# Side-chain chemistry at a nanobody interface with a DUF4160 protein

A surface that mixes charged side chains with exposed nonpolar ones poses a chemical problem: a binder has to displace water without leaving buried polar groups short of partners. The site considered here, on a bacterial DUF4160 domain-containing protein, is such a mixture, spread over strands, loops and a helix. All structures and binding outcomes described here are computational predictions, not measurements.

Target sequence: MPEIFRYHGYRFFFFSREAEEPIHVHVESAEKYAKFWLDPILLTESHGFLSKQLKEIRELIEKHEQEIRNKWNEHVTTHRQSQN

Starting nanobody: QWQLVESGGGLVQAGGSLRLSCTASGFPVSDYVSGWYRQTAGNEREWVAFIDNLDELAYADSVKGRFTISRDNAKNTVYLQMNSLKPEDTAVYYCATIESVRDRGYYYWGQGTPVTVSS

Predicted complex (target, then binder):
Amino acid sequence: MPEIFRYHGYRFFFFSREAEEPIHVHVESAEKYAKFWLDPILLTESHGFLSKQLKEIRELIEKHEQEIRNKWNEHVTTHRQSQN
Amino acid sequence: QWQLVESGGGLVQAGGSLRLSCTASGFPVSDYVSGWYRQTAGNEREWVAFIDNLDELAYADSVKGRFTISRDNAKNTVYLQMNSLKPEDTAVYYCATIESVRDRGYYYWGQGTPVTVSS
């Protein structure tokens, strides 16, 4: 699973085999999980995180938005080429 | 079966207001991200406003300060209050709900409700 970045125990990543879906990011910390879409930034699924942690994660996604988009475009391009 | 039905569209003068409603059936709207897209002829749908699973609101820059999204869980309905309408707000407005799971996500769409803002 391609990792985008880490911050204080949070791991931001993409799955290696994404279904066709609008730009999004997965976040893990131990057994905790969240999924955010980016256009716009929306919490779409979560498990185990506190509301305060989800707000921190949203702020991190906002701060790193350009990096996430750049790596998403690389990930989507590589994935499509691999499936051809 | 999941279903979304929009209502409240129509013809309005610039500077006027409309309230769109989107009633969901088959699922509780409070469990999912719901919001609004709009589409003009020959263009892709563009997002307008959303309310997410943490009750955070998002607005497109073009509508910020003029449009307000809200949810009434008892009526299983999402609203879009549109104030200070401009001719460029003319579009078909679609309600959307996002069913997102770990490895996939889907939009569920309503039929659309047309809004025309005359100058």

Each trial makes one edit to the parent sequence, meaning the best design up to that point. Residues are numbered sequentially along each chain, not by an antibody convention.

## The binder's CDR3 and CDR2 loops

Trial 1 makes the CDR3 edit D103I. The starting design has no reliably predicted position on the target, so the aspartate has no assignable contacts. Following D103I, the target is predicted to be bound about as well as by the parent sequence. The placement remains uncertain, and the edit is not kept.

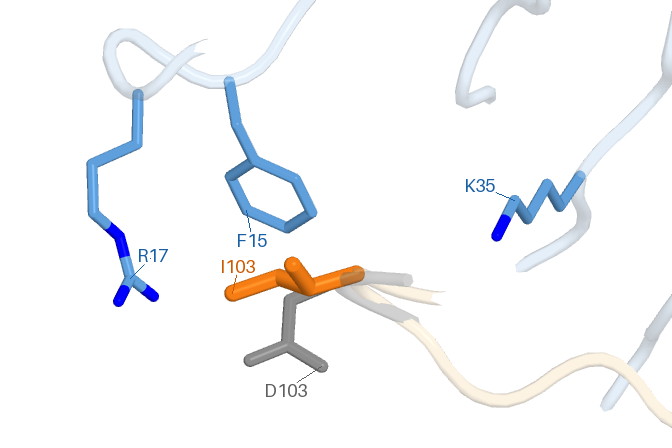
D103I near target F15, R17 and K35, with the old side chain gray, the new one orange and target residues blue. The close-ups each come from a single predicted structure, whose polar contacts are dashed; the text follows the consensus of the predictions, so the two can differ.

Trial 2, Y107F, removes the hydroxyl from a CDR3 tyrosine whose partners are likewise undefined. The edit renders the binder neither more nor less potent in the prediction. There is still no dependable interface to interpret, and Y107 stays.

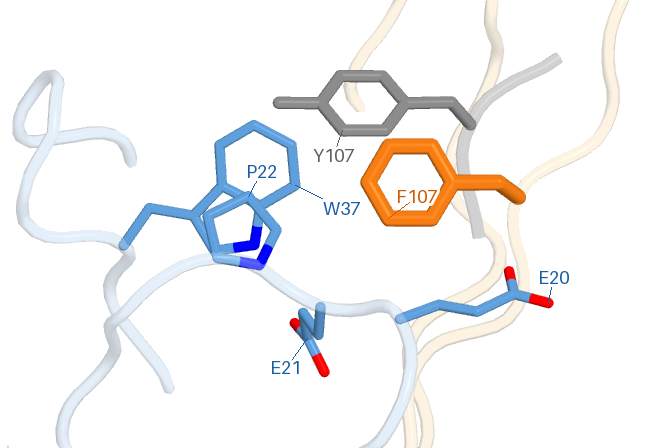
Y107F with target E20, E21, P22 and W37.

Trial 3, N53L, replaces a polar CDR2 residue, also without defined contacts, with a nonpolar one of similar size. Versus the parent sequence, N53L is predicted to bind far better. The nanobody now adopts a well-defined position, with L53 against target strand residues L43, T44 and E45. Leucine probably covers the nonpolar parts of this strand without the cost of dehydrating an amide. N53L is carried forward.

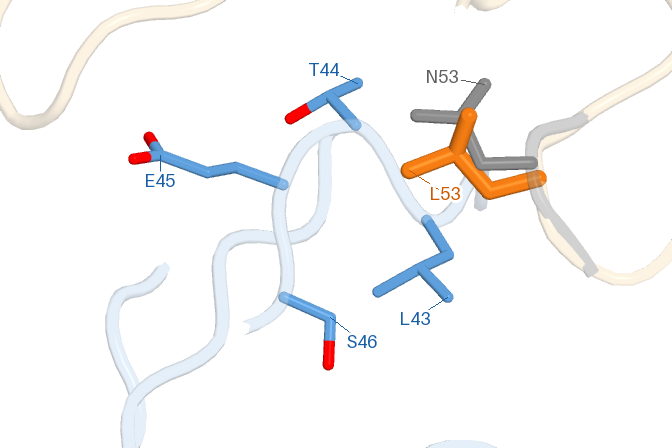
N53L with target L43, T44, E45 and S46.

## The target's aromatic residues and helix

Trial 4, I98W, enlarges a CDR3 residue that rests on target W37. Following I98W, computed binding is about the same as for the parent sequence. The tryptophan touches target E21 and T44 as well as W37, and binder S100 trades a hydrogen bond to target T44 for one to E45. Binder F50 leaves target P40, and the binder's G105 backbone loses its hydrogen bond to target E21. Gains and losses may cancel, and I98 stays.

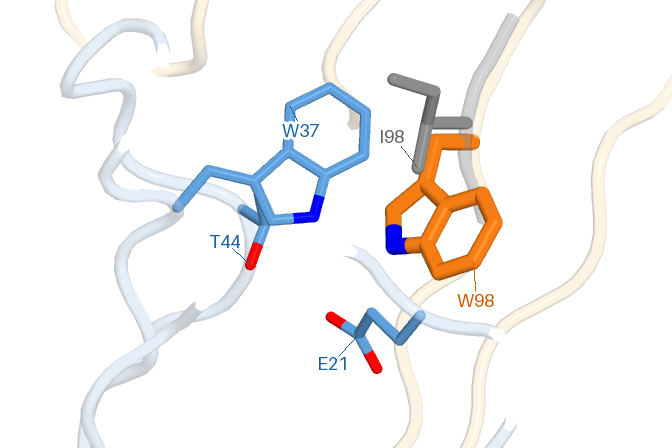
I98W with target E21, W37 and T44.

Trial 5, D103E, lengthens the acidic side chain that now lies against target F15. The edit leaves the binder's predicted potency essentially unchanged. Glutamate keeps that contact, while binder R102 gains a salt bridge to target E28 and binder L53 a backbone hydrogen bond to target L43. These additions bring no evident benefit, and the edit is dropped.

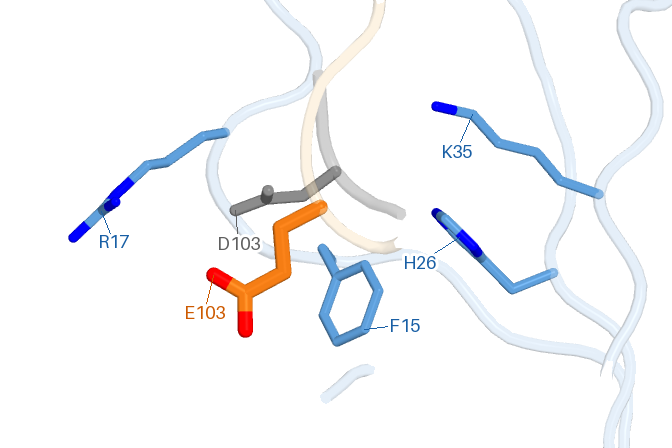
D103E with target F15, R17, H26 and K35.

Trial 6, L54F, alters a CDR2 leucine that touches target L43 on the strand and target S51 and L54 on the helix. Versus the parent sequence, L54F is predicted to bind worse. The ring keeps the helix contacts and reaches target K55 but loses L43, while the backbone of binder V101 gains a hydrogen bond to target K35. Leucine may fit between strand and helix better than a flat, larger ring, and it is retained.

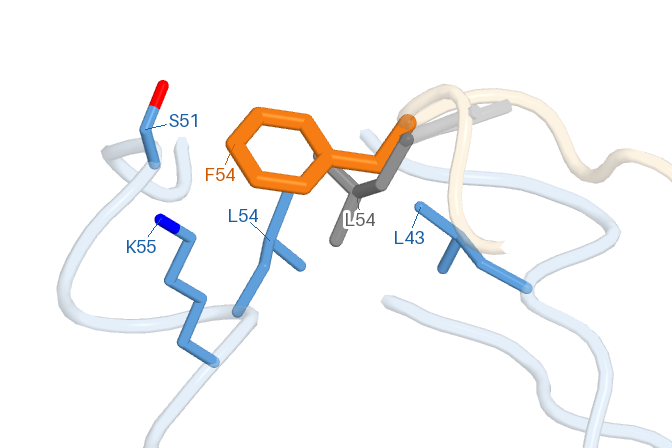
Binder edit L54F with target L43, S51, L54 and K55.

## The strand around target T44

Trial 7, S100A, removes the hydroxyl from a CDR3 serine that sits against target T44 and hydrogen-bonds to it and to K35. Following S100A, the target is expected to be bound about as well as by the parent sequence. Alanine still touches both residues, and backbone hydrogen bonds appear from binder L53 to target L43 and from binder R102 to target H26. The serine's bonds may do little more than replace those it would make with water. The parent sequence stands.

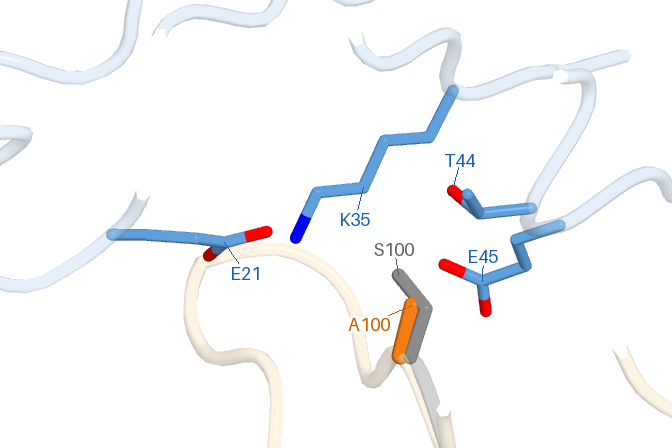
S100A with target E21, K35, T44 and E45.

Trial 8, V33A, shortens a CDR1 residue in contact with target T44. The edit renders the binder neither stronger nor weaker in the model. Alanine only grazes target L43. Elsewhere, binder I98 reaches target T44, binder F50 leaves target P40, and the CDR3 backbone hydrogen bonds rearrange. The valine's contribution seems small or replaceable, and the edit is not adopted.

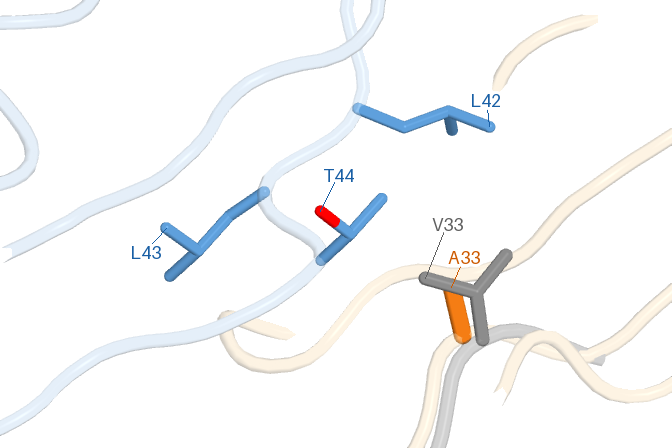
V33A with target L42, L43 and T44.

Trial 9, L53S, puts a small polar residue in place of the leucine lying along target L43, T44 and E45. Versus the parent sequence, L53S is computed to bind worse. Serine makes only marginal contact with target L43, and binder D52 loses its salt bridge to target R58, although binder V33 gains contact with target L42. Since asparagine also fares worse than leucine, this position appears to need nonpolar bulk, which may also steady the neighboring aspartate. L53 stays.

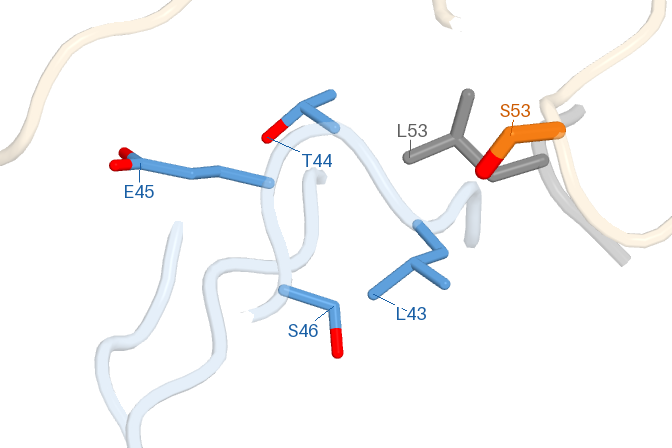
L53S with target L43, T44, E45 and S46.

## CDR3 at the target's acidic loop and nearby strands

Trial 10, G105R, adds a long cationic side chain where the binder offers only a backbone hydrogen bond to target E21. Following G105R, the target is predicted to be bound better than by the parent sequence. Arginine forms a salt bridge with target E21 and lies against E21, P22 and W37. Target W37 also gains binder V33 and F50 as neighbors while losing Y107, and binder R102 loses its contacts with target Y33 and E45. Added surface coverage and charge pairing could both contribute, and G105R is carried forward.

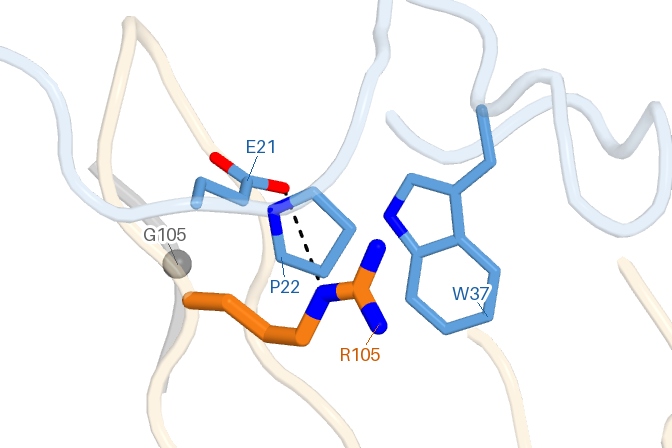
G105R with target E21, P22 and W37.

Trial 11, R105H, exchanges that arginine, with its salt bridge and its contacts on target E21, P22 and W37, for a compact ring. The edit renders the binder more potent in the prediction. Histidine rests on target E20 and E21 without a salt bridge. Binder L53 gains a backbone-to-backbone hydrogen bond with target L43, binder R102 returns to target Y33, and binder V33 and F50 leave target W37. Fit against the loop may therefore matter more than a full positive charge, perhaps because the shorter residue lets the rest of the interface settle. H105 enters the parent sequence.

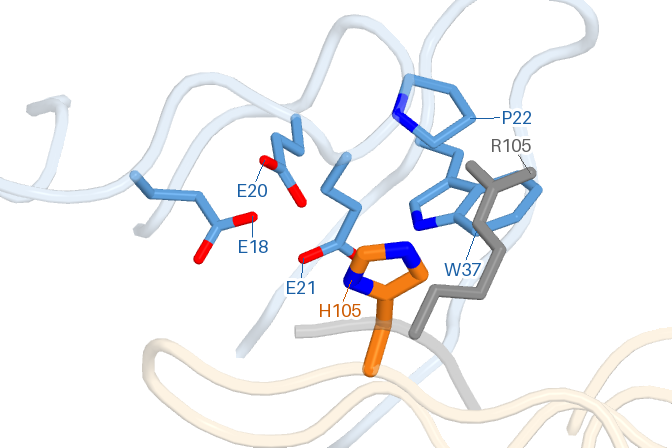
R105H with target E18, E20, E21, P22 and W37.

Trial 12, R102D, reverses the charge of a residue that lies against target F15 and Y33 and hydrogen-bonds through its backbone to target K35 and E45. Versus the parent sequence, R102D is expected to bind worse. Of those contacts, only the bond to K35 survives, and binder L53 also loses its backbone bond to target L43. Aspartate is probably too short to cover the aromatic rings, and its charge may be unwelcome among the target's glutamates. R102 is retained.

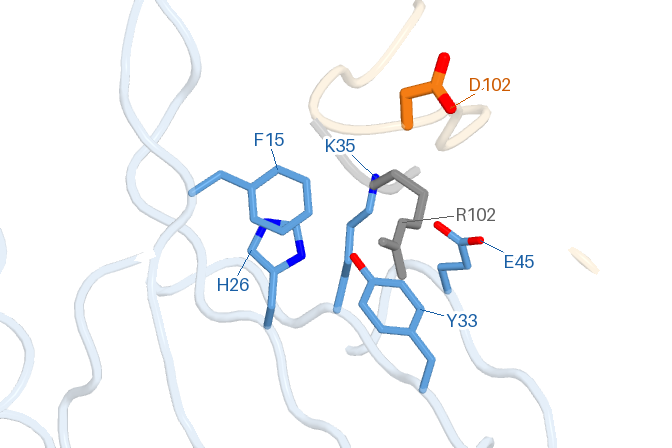
R102D with target F15, H26, Y33, K35 and E45.

Trial 13, D103G, removes a side chain that touches target F15. Following D103G, modelled binding is about level with that of the parent sequence. Glycine instead makes a backbone hydrogen bond to target E18, and target K35 bonds to the backbone of binder V101 in place of R102 and R104. As with D103E, the result suggests that this side chain matters little. The edit is not kept.

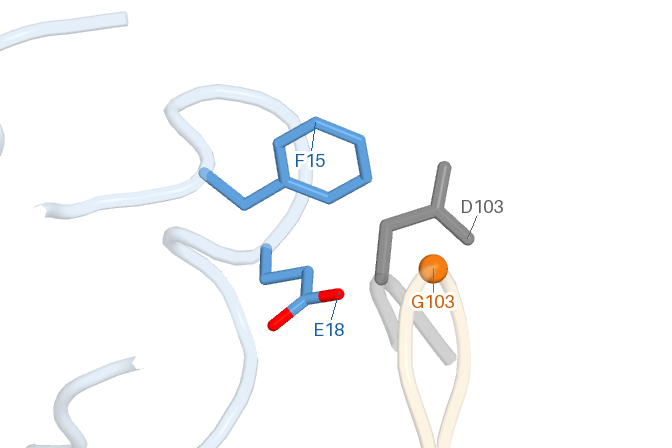
D103G with target F15 and E18.

Trial 14, V101I, adds a carbon to a residue resting on target E45. The edit makes no appreciable difference to the binder's predicted potency. Isoleucine touches the same glutamate and finds no new partner, so the extra bulk apparently goes unused. V101 stays.

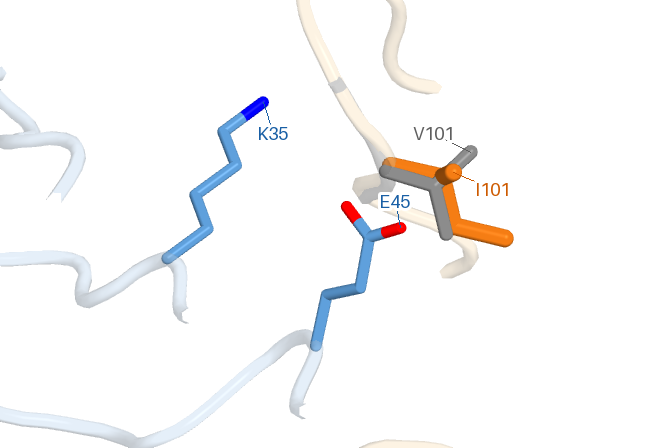
V101I with target K35 and E45.

Trial 15, R102W, substitutes a neutral aromatic residue for the arginine on target F15 and Y33. Versus the parent sequence, R102W is predicted to bind about equally well. Tryptophan preserves both contacts and the backbone bonds to target K35 and E45. Taken with R102D, this suggests that the position needs enough size to reach the rings, and that positive charge is dispensable. The parent sequence is unchanged.

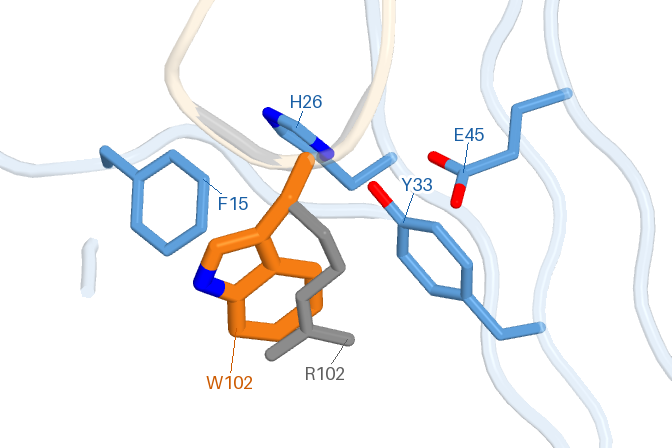
R102W with target F15, H26, Y33 and E45.

## CDR2 beside target L42

Trial 16, D52L, replaces an aspartate that touches target L42 and L43, hydrogen-bonds to the L43 backbone and forms a salt bridge with target R58. Following D52L, the target is predicted to be bound far worse than by the parent sequence. The nanobody can no longer be placed reliably, so the leucine's contacts are unknown. Leucine can supply neither polar interaction, which suggests that the carboxylate helps to fix CDR2 on the strand. D52 is retained.

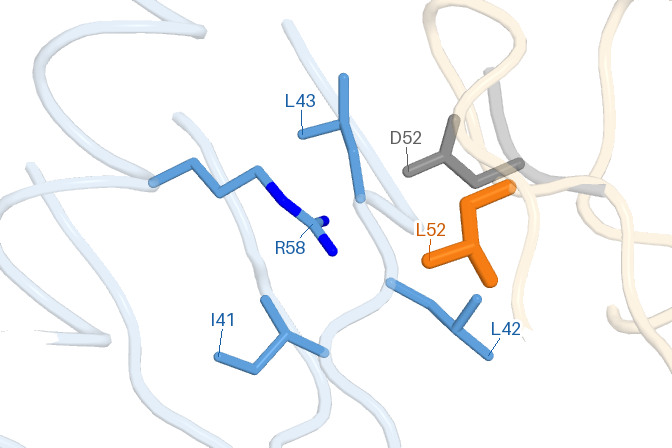
D52L laid onto the pose of the parent sequence, with target I41, L42, L43 and R58.

Trial 17, F50Y, adds a hydroxyl to the ring that covers target P40 and L42. The edit renders the binder neither more nor less potent in the computation. Tyrosine keeps both contacts, so the ring seems to do the work while the hydroxyl is tolerated. F50 stays.

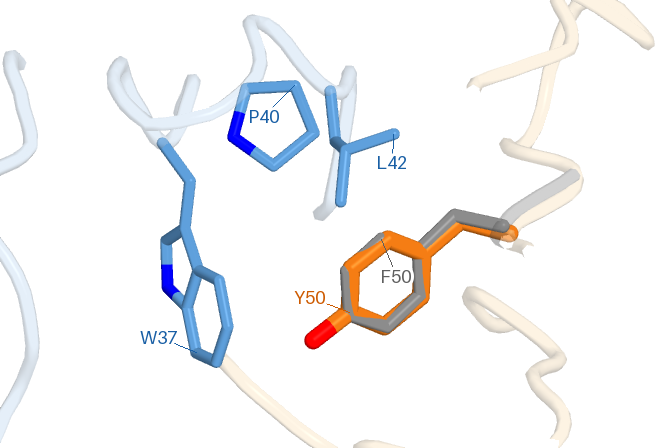
F50Y with target W37, P40 and L42.

## The interface as a whole

The best design overall carries N53L and G105H, the latter reached by way of arginine. It is predicted to bind far better than the starting nanobody, and its interface is modelled with confidence.

Final sequence: QWQLVESGGGLVQAGGSLRLSCTASGFPVSDYVSGWYRQTAGNEREWVAFIDLLDELAYADSVKGRFTISRDNAKNTVYLQMNSLKPEDTAVYYCATIESVRDRHYYYWGQGTPVTVSS

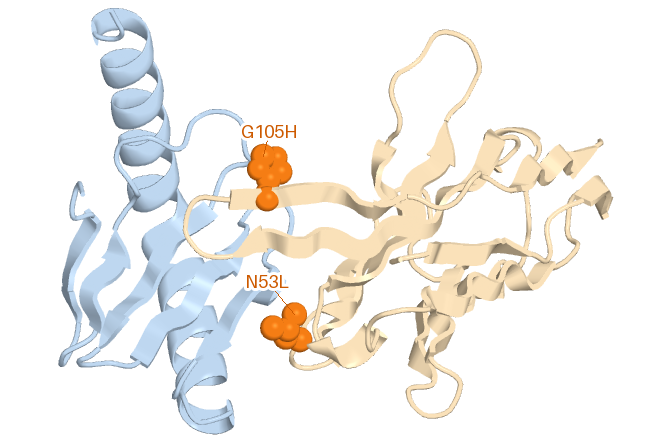
The final complex, with the target pale blue, the binder pale orange and the side chains changed by N53L and G105H as orange spheres.

The predictions favor a binder whose CDR2 combines polar and nonpolar contacts along the target strand from L42 to E45. Binder position 52 is best served by aspartate, which engages the strand backbone and target R58. Leucine is favored at binder position 53, where it covers the strand, and at 54, where it spans strand and helix. Binder W47, F50 and A58 surround target P40, but of these only F50 is varied, and it accepts tyrosine.

In CDR3, the predictions favor a side chain at 105 that lies against the target's acidic loop, with histidine ahead of arginine and both ahead of glycine. At binder position 102 they favor a large residue, arginine or tryptophan, over target F15 and Y33. Binder positions 33, 98, 100, 101 and 103 tolerate the single edits tried without predicted gain, even where new contacts appear. The choices to avoid in the binder are leucine in place of the carboxylate at 52, a small polar residue at 53, phenylalanine at 54 and a short acidic residue at 102.